# Nanobody design against the exodeoxyribonuclease 7 small subunit

Our target was the exodeoxyribonuclease 7 small subunit from Verrucomicrobiota.

Target sequence: MNVTFEEALSSLEKVVETLETGDIPLAELVKKYEEGLMFLKICENQLKDAELKIQQISQDNTQTTFNGLE

Starting nanobody, numbered sequentially along the chain: QVQLVETGGGLVQAGGSLRLSCAASGNIITIFFTGWFRQAPGKQRELVAAIFRRGGTKYADSVKGRFTISRDNTKGSVYLQMNSLKPEDTAVYYCAAFPFASDGPPGRYWGRGTQVTVSS

A model of the two together, with the target as the first chain:
Amino acid sequence: MNVTFEEALSSLEKVVETLETGDIPLAELVKKYEEGLMFLKICENQLKDAELKIQQISQDNTQTTFNGLE
Amino acid sequence: QVQLVETGGGLVQAGGSLRLSCAASGNIITIFFTGWFRQAPGKQRELVAAIFRRGGTKYADSVKGRFTISRDNTKGSVYLQMNSLKPEDTAVYYCAAFPFASDGPPGRYWGRGTQVTVSS
Repeated sequence: MNVTFEEALSSLEKVVETLETGDIPLAELVKKYEEGLMFLKICENQLKDAELKIQQISQDNTQTTFNGLE
Repeated sequence: QVQLVETGGGLVQAGGSLRLSCAASGNIITIFFTGWFRQAPGKQRELVAAIFRRGGTKYADSVKGRFTISRDNTKGSVYLQMNSLKPEDTAVYYCAAFPFASDGPPGRYWGRGTQVTVSS
């Protein structure tokens, strides 16, 4: 499923509110929780990917700056 | 990490009462909800009661008005008071915690279960 980060985050926020209030039929609760974990995992994976890209950019900038000083 | 142990099951006559306890080791505050499930032989587990992080409760129609879920945050324990028991309530009862985090294995933490048998 191709879900944008913004879509996944919005879906997660809705699920979290539902699970915190309990404004949901009991029969749907476990399924809603599993949906929440799915969206949480999508968000976490996309943040980890962004963090890795930021670390690589930071390393390139640090190495470029360090080499330029010499 | 949460570990759950159920106690309080047993044999009881129809119309009787039992109180199940779910003792948790760990930080129960980090979960979305704690639930009591039951599973009769040959059937799927069904969620019968849940208590949410903010203290709200929900019940299956089959137990509403007879079962009460509660939580003692001081002890980190969750209880299921079962009144007016019927033979249809016979099952293994499990408590389960549903964490507000995805670090570690996907899923929920489950107890080992306690048998409740209601004789007619």

Every structure here, and every gain, loss or tie, is a computational estimate rather than a measurement.

## Trial 1

We began with Phe32→Arg in CDR1, and the modelled interaction got stronger. Phenylalanine had rested against the target's Val16, Leu19 and Tyr33. Arginine formed a salt bridge with its Glu20 instead, so a positive charge probably suited this acidic spot. The variant became the current lead.

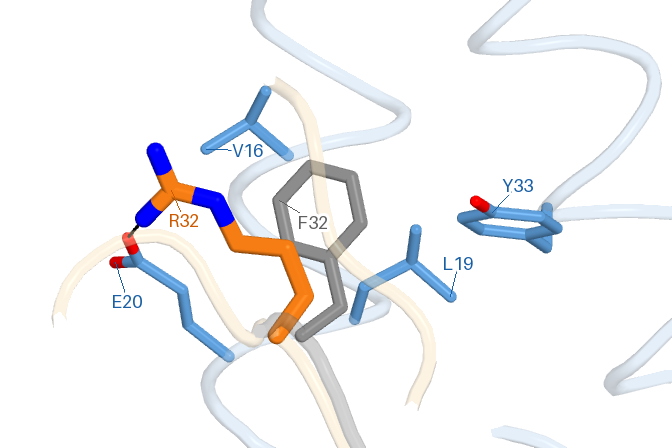
Phe32→Arg near target Val16, Leu19, Glu20 and Tyr33, with the old side chain gray, the new orange and the target blue. These views use one predicted model apiece and draw its polar contacts as dashes; only those that persist from model to model count as bonds in the text.

## Trial 2

Phe98→Ile + Phe100→Leu, both in CDR3, made the nanobody far less likely to bind, by the model. Phe98 had touched the target's Tyr33, while Phe100 covered a hydrophobic patch including Leu12, Val16, Leu19 and Leu37. The variant could not be placed reliably, and we could not apportion the blame.

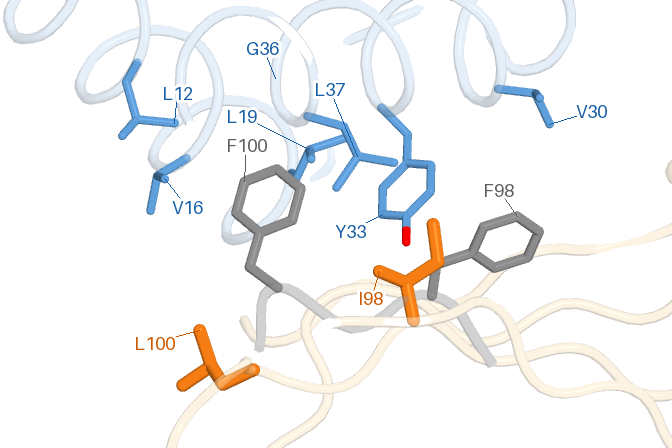
Phe98→Ile + Phe100→Leu, overlaid on the earlier pose, near target Val16, Tyr33 and Leu37.

## Trial 3

Phe33→Trp + Ala50→Lys was expected to hurt badly. The binder's Phe33 had nestled against target Leu19, Leu29 and Tyr33, and Ala50 in CDR2 grazed Leu26 and Leu29. No dependable pose emerged. A larger ring may have crowded this surface, or lysine may have buried a charge.

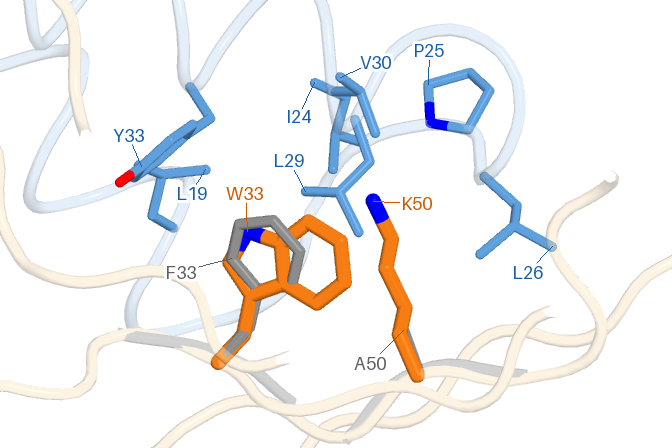
Phe33→Trp + Ala50→Lys, overlaid on the earlier pose, near target Leu19, Leu26, Leu29 and Tyr33.

## Trial 4

With Arg32→Ile + Ala101→Arg, the modelled interaction got stronger. Isoleucine traded the salt bridge for packing against target Leu19 and Glu20. In CDR3, Arg101 brushed target Leu37 and Leu40, where alanine had made no lasting contact, and the binder's Ser102 settled against Leu40. Either replacement might have been responsible, and both entered the current lead.

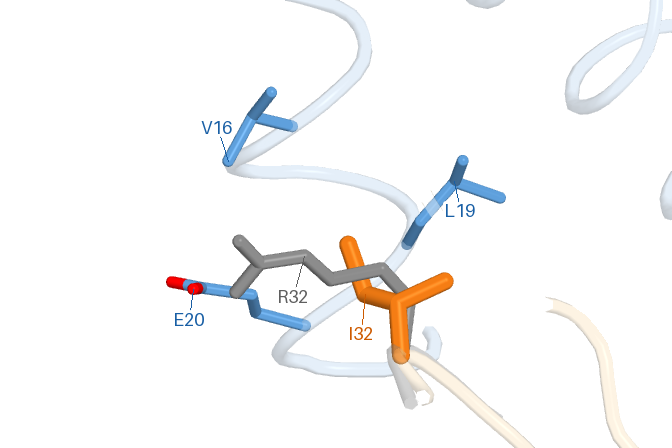
Arg32→Ile near target Val16, Leu19 and Glu20.

## Trial 5

Ile32→Phe weakened the modelled interaction sharply. Both side chains touched target Leu19 and Glu20, but look at CDR2: Phe52 and Arg54 lost hold of target Thr21, and Arg54 lost its backbone hydrogen bond to Glu20. The rigid ring may have nudged that loop away. We kept isoleucine.

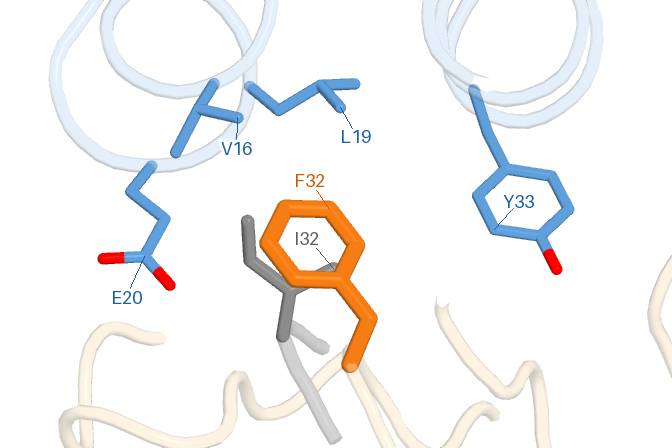
Ile32→Phe near target Val16, Leu19, Glu20 and Tyr33.

## Trial 6

Gly56→Leu + Phe100→Lys + Ser102→Thr was expected to hurt. Leu56 in CDR2 reached target Gly22, but Lys100 abandoned the hydrophobic patch, and Thr102 lost serine's hydrogen bond to target Glu44. The binder's Arg53 also lost its salt bridge to Glu20. A charge on a greasy patch was a plausible culprit, though we could not isolate it.

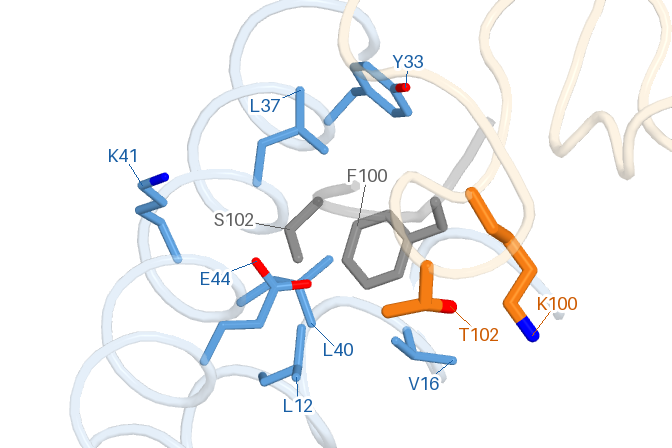
Phe100→Lys + Ser102→Thr near target Val16, Tyr33, Leu37, Leu40 and Glu44.

## Trial 7

Phe52→Arg left the nanobody less likely to bind, by the model. Phenylalanine had lain across target Thr21, Gly22 and Leu29. Arginine made hydrogen bonds to the backbone of Leu19 and Gly22, but both it and framework Leu47 ended up off Leu29. Apparently the polar contacts did not repay the lost hydrophobic cover.

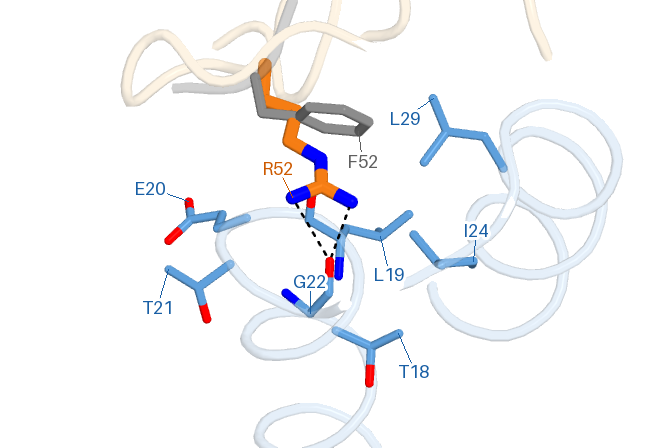
Phe52→Arg near target Leu19, Glu20, Thr21, Gly22 and Leu29.

## Trial 8

After Gly107→Phe in CDR3, the modelled interaction was much weaker. The backbone hydrogen bond to target Tyr33 survived, and the new ring met Leu37, which the binder's Phe100 no longer touched. The rings may have competed for space, but that exchange hardly explained so large a drop.

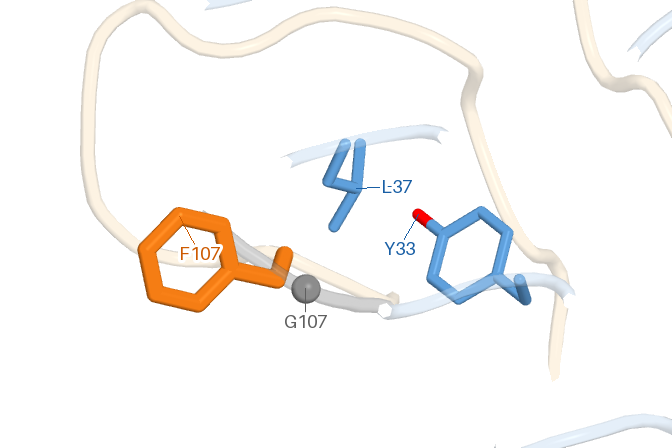
Gly107→Phe near target Tyr33 and Leu37.

## Trial 9

Next door, Arg108→Leu was expected to hurt severely. Arginine had formed a salt bridge with target Glu34, which leucine could not do. That loss may have contributed, but without a trustworthy pose we could not separate it from an awkward fit of leucine itself.

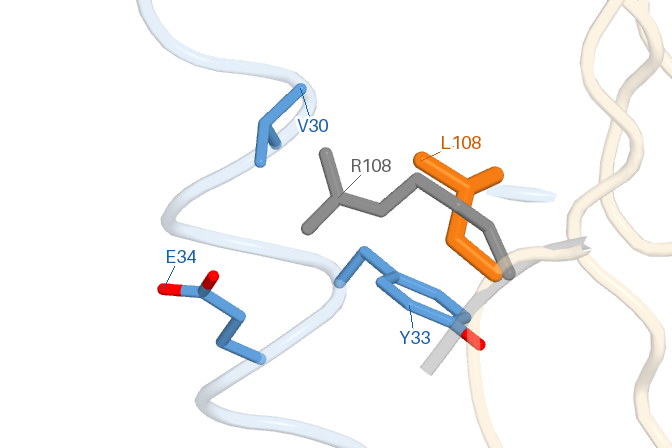
Arg108→Leu, overlaid on the earlier pose, near target Val30, Tyr33 and Glu34.

## Trial 10

Phe33→Leu + Phe52→Gln + Phe98→Asp made binding far less likely, by the model. These rings, one from each CDR, had together covered target Leu19, Leu29 and Tyr33. No convincing complex remained. Polar and charged groups probably suited that surface poorly, although no single replacement could be blamed.

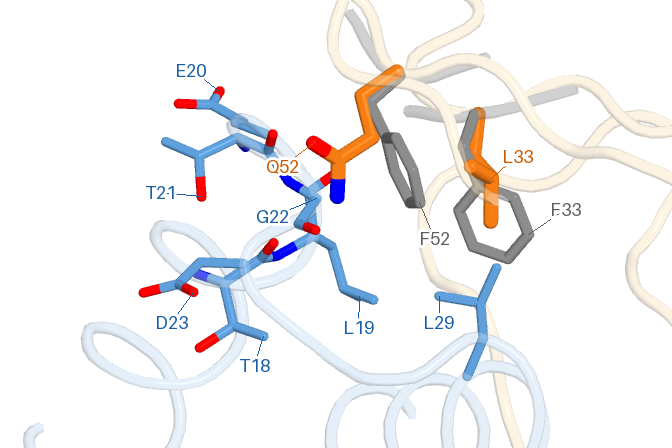
Phe33→Leu + Phe52→Gln, overlaid on the earlier pose, near target Leu19, Thr21, Gly22 and Leu29.

## Trial 11

Arg53→Asn + Arg101→Trp + Gly107→Asp left the modelled interaction about the same. Trp101 spread across the target's hydrophobic patch from Leu12 to Leu40, and Asp107 kept the backbone bond to Tyr33 while touching Leu37. However, Asn53 gave up the Glu20 salt bridge, and the binder's Asp103 approached the like-charged target Glu44. Gains and losses perhaps cancelled, and the current lead stayed.

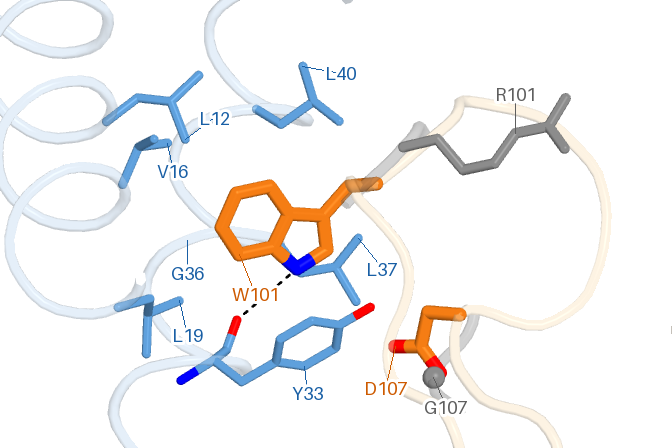
Arg101→Trp + Gly107→Asp near target Leu12, Val16, Tyr33, Leu37 and Leu40.

## Trial 12

The modelled interaction became far weaker with Tyr59→Phe + Phe98→Leu. Tyr59 in CDR2 had only skimmed target Leu26, whereas Phe98 sat against Tyr33. Once again, a variant lacking Phe98 had no reliable pose. That suggested the ring mattered, though it was never replaced alone.

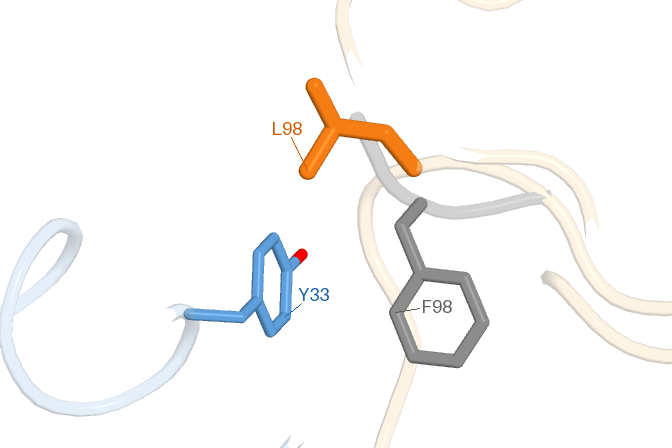
Phe98→Leu, overlaid on the earlier pose, near target Tyr33.

## Trial 13

Phe33→Ile + Phe100→Pro was expected to do great harm. Both rings had pressed against target Leu19 and Tyr33, and the variant's placement was uncertain. Isoleucine branches close to the backbone and proline restricts it, so either might have distorted its loop.

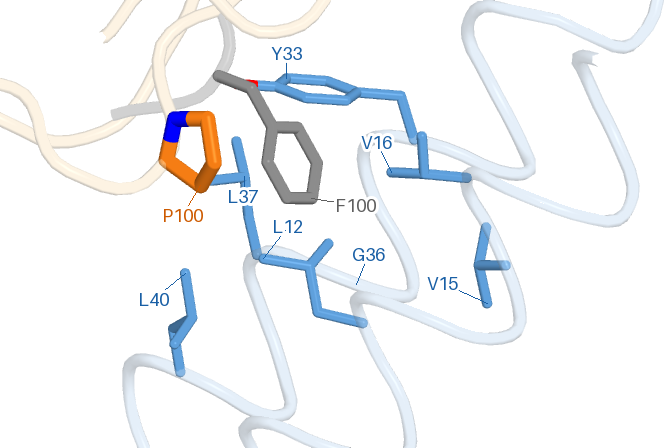
Phe100→Pro near target Leu12, Val16, Tyr33 and Leu37.

## Trial 14

With Phe52→Ser + Lys58→Glu in CDR2, the model rated binding less likely. Serine made a hydrogen bond to the backbone of target Glu20, while Glu58 kept lysine's contact with Leu26 and added Ile24. As in trial 7, position 52 and Leu47 both came off target Leu29, again hinting that it needed hydrophobic cover.

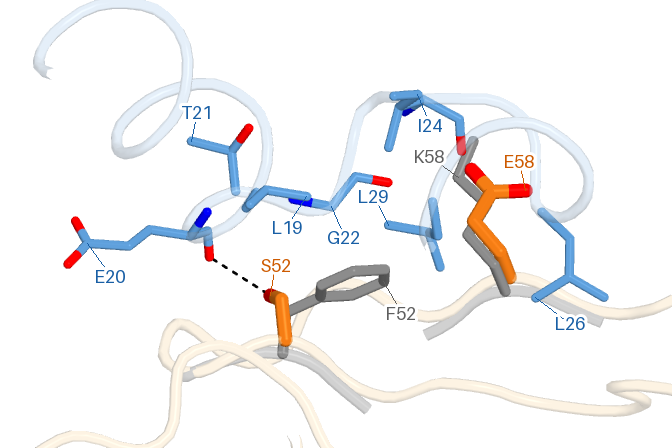
Phe52→Ser + Lys58→Glu near target Glu20, Ile24, Leu26 and Leu29.

## Trial 15

Ala50→Ile was expected to hurt. Isoleucine sat against target Leu29, which alanine had only grazed, but the binder's Leu47 lost that contact and Arg108 lost its salt bridge to Glu34. The added bulk seemed to displace existing contacts, so alanine stayed.

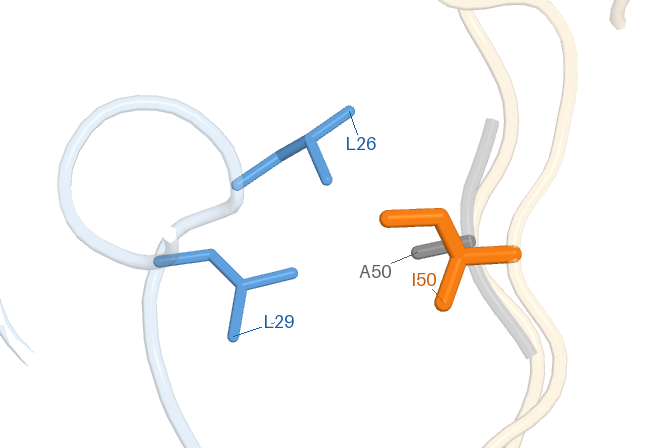
Ala50→Ile near target Leu26 and Leu29.

## Trial 16

Arg54→Lys + Phe100→Leu made little difference to the modelled interaction. Lysine kept the backbone bond to target Glu20 but lost the salt bridge. Leucine only brushed Val16 and Leu40, and the binder's Ser102 let go of Leu40 and Glu44. The contacts did not explain the tie, and we kept the current lead.

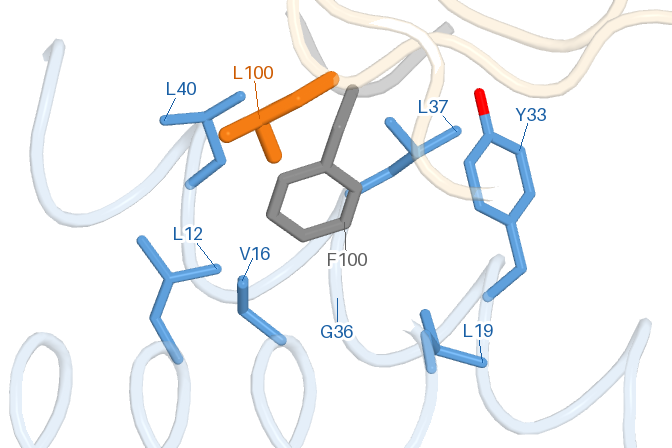
Phe100→Leu near target Val16, Tyr33, Leu37 and Leu40.

## Trial 17

Phe33→Leu + Phe100→Leu strengthened the modelled interaction. Leu33 held target Leu19 and Leu29 but released Tyr33, and Leu100 retained only Val16. Meanwhile the binder's Phe52 reached Ile24 and Phe98 reached Leu29. Perhaps smaller side chains let their neighbours settle closer. Both leucines joined the current lead.

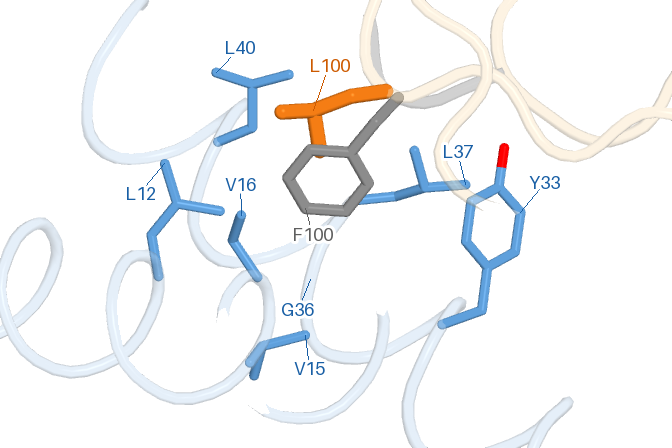
Phe100→Leu near target Leu12, Val16, Tyr33 and Leu37.

## Trial 18

By the model, Ile32→Phe + Arg108→Gln was much less likely to bind. Ile32 had touched target Val16, Leu19 and Glu20, while Arg108 lay against Val30 and Tyr33 and paired with Glu34. No credible pose emerged. Phenylalanine at 32 had already fared poorly alone, so glutamine's share was unclear.

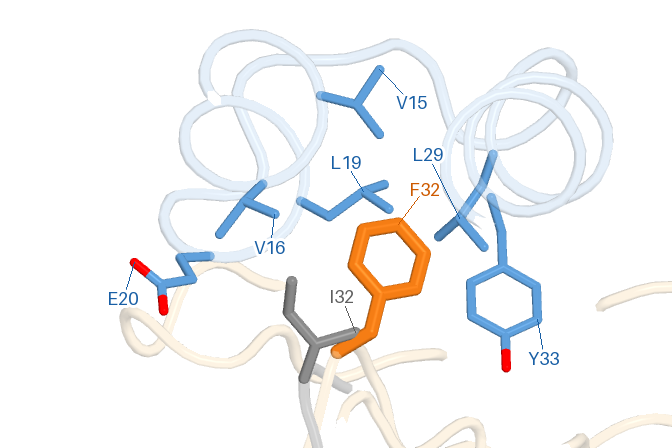
Ile32→Phe, overlaid on the earlier pose, near target Val16, Leu19 and Glu20.

## Trial 19

Ile32→Arg + Leu33→Phe + Arg108→Gly was expected to help. Arg32 kept isoleucine's packing and added a salt bridge to target Glu20. The binder's Phe33 regained target Tyr33, which Leu100 now touched too. Gly108 gave up the Glu34 salt bridge, so that pairing appeared dispensable here. All three replacements entered the current lead, with the credit unresolved.

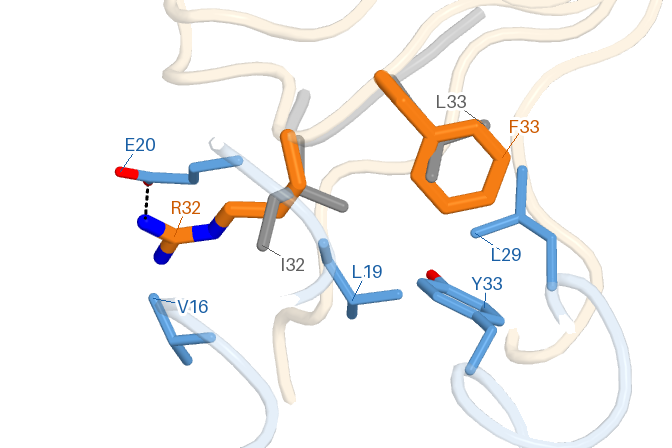
Ile32→Arg + Leu33→Phe near target Val16, Leu19, Glu20, Leu29 and Tyr33.

## What this target wants

Trial 19 gave the best design overall, with a confidently modelled interface and a far stronger predicted interaction than at the start. Its net replacements were Phe32→Arg + Phe100→Leu + Ala101→Arg + Arg108→Gly.

Final sequence: QVQLVETGGGLVQAGGSLRLSCAASGNIITIRFTGWFRQAPGKQRELVAAIFRRGGTKYADSVKGRFTISRDNTKGSVYLQMNSLKPEDTAVYYCAAFPLRSDGPPGGYWGRGTQVTVSS

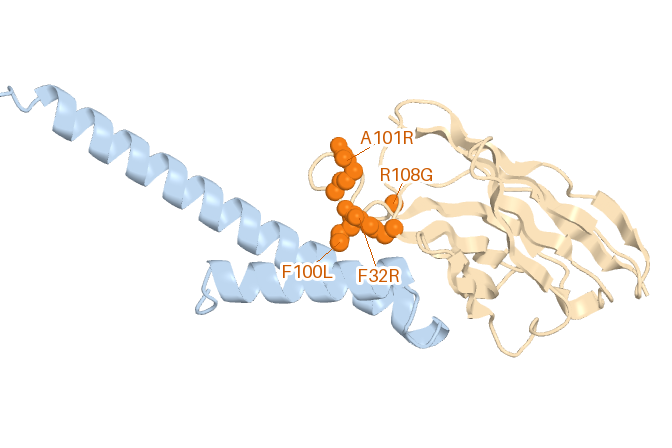
The final complex, with the target pale blue, the binder pale orange and side chains differing from the start as orange spheres.

The predictions favored hydrophobic cover over the target's Leu19, Leu26, Leu29, Val30 and Tyr33, supplied by the binder's Phe33, Phe52 and Phe98 and framework Phe37 and Leu47. Leucine also served at 33 in one combination, and either leucine or phenylalanine suited 100, near target Tyr33 and Leu37.

At the acidic edge, they favored arginines: the binder's Arg32, Arg53 and Arg54 all paired with target Glu20, and Arg54 also with Glu17. Isoleucine was a workable alternative at 32. The binder's Lys58 hydrogen-bonded to the target backbone at Gly22 and Ile24.

The predictions argued against phenylalanine at 32 or 107, leucine at 108, bulk at 50 and polar residues at 52. Less certainly, because these came only in combinations, they discouraged replacing Phe98 or putting lysine or proline at 100.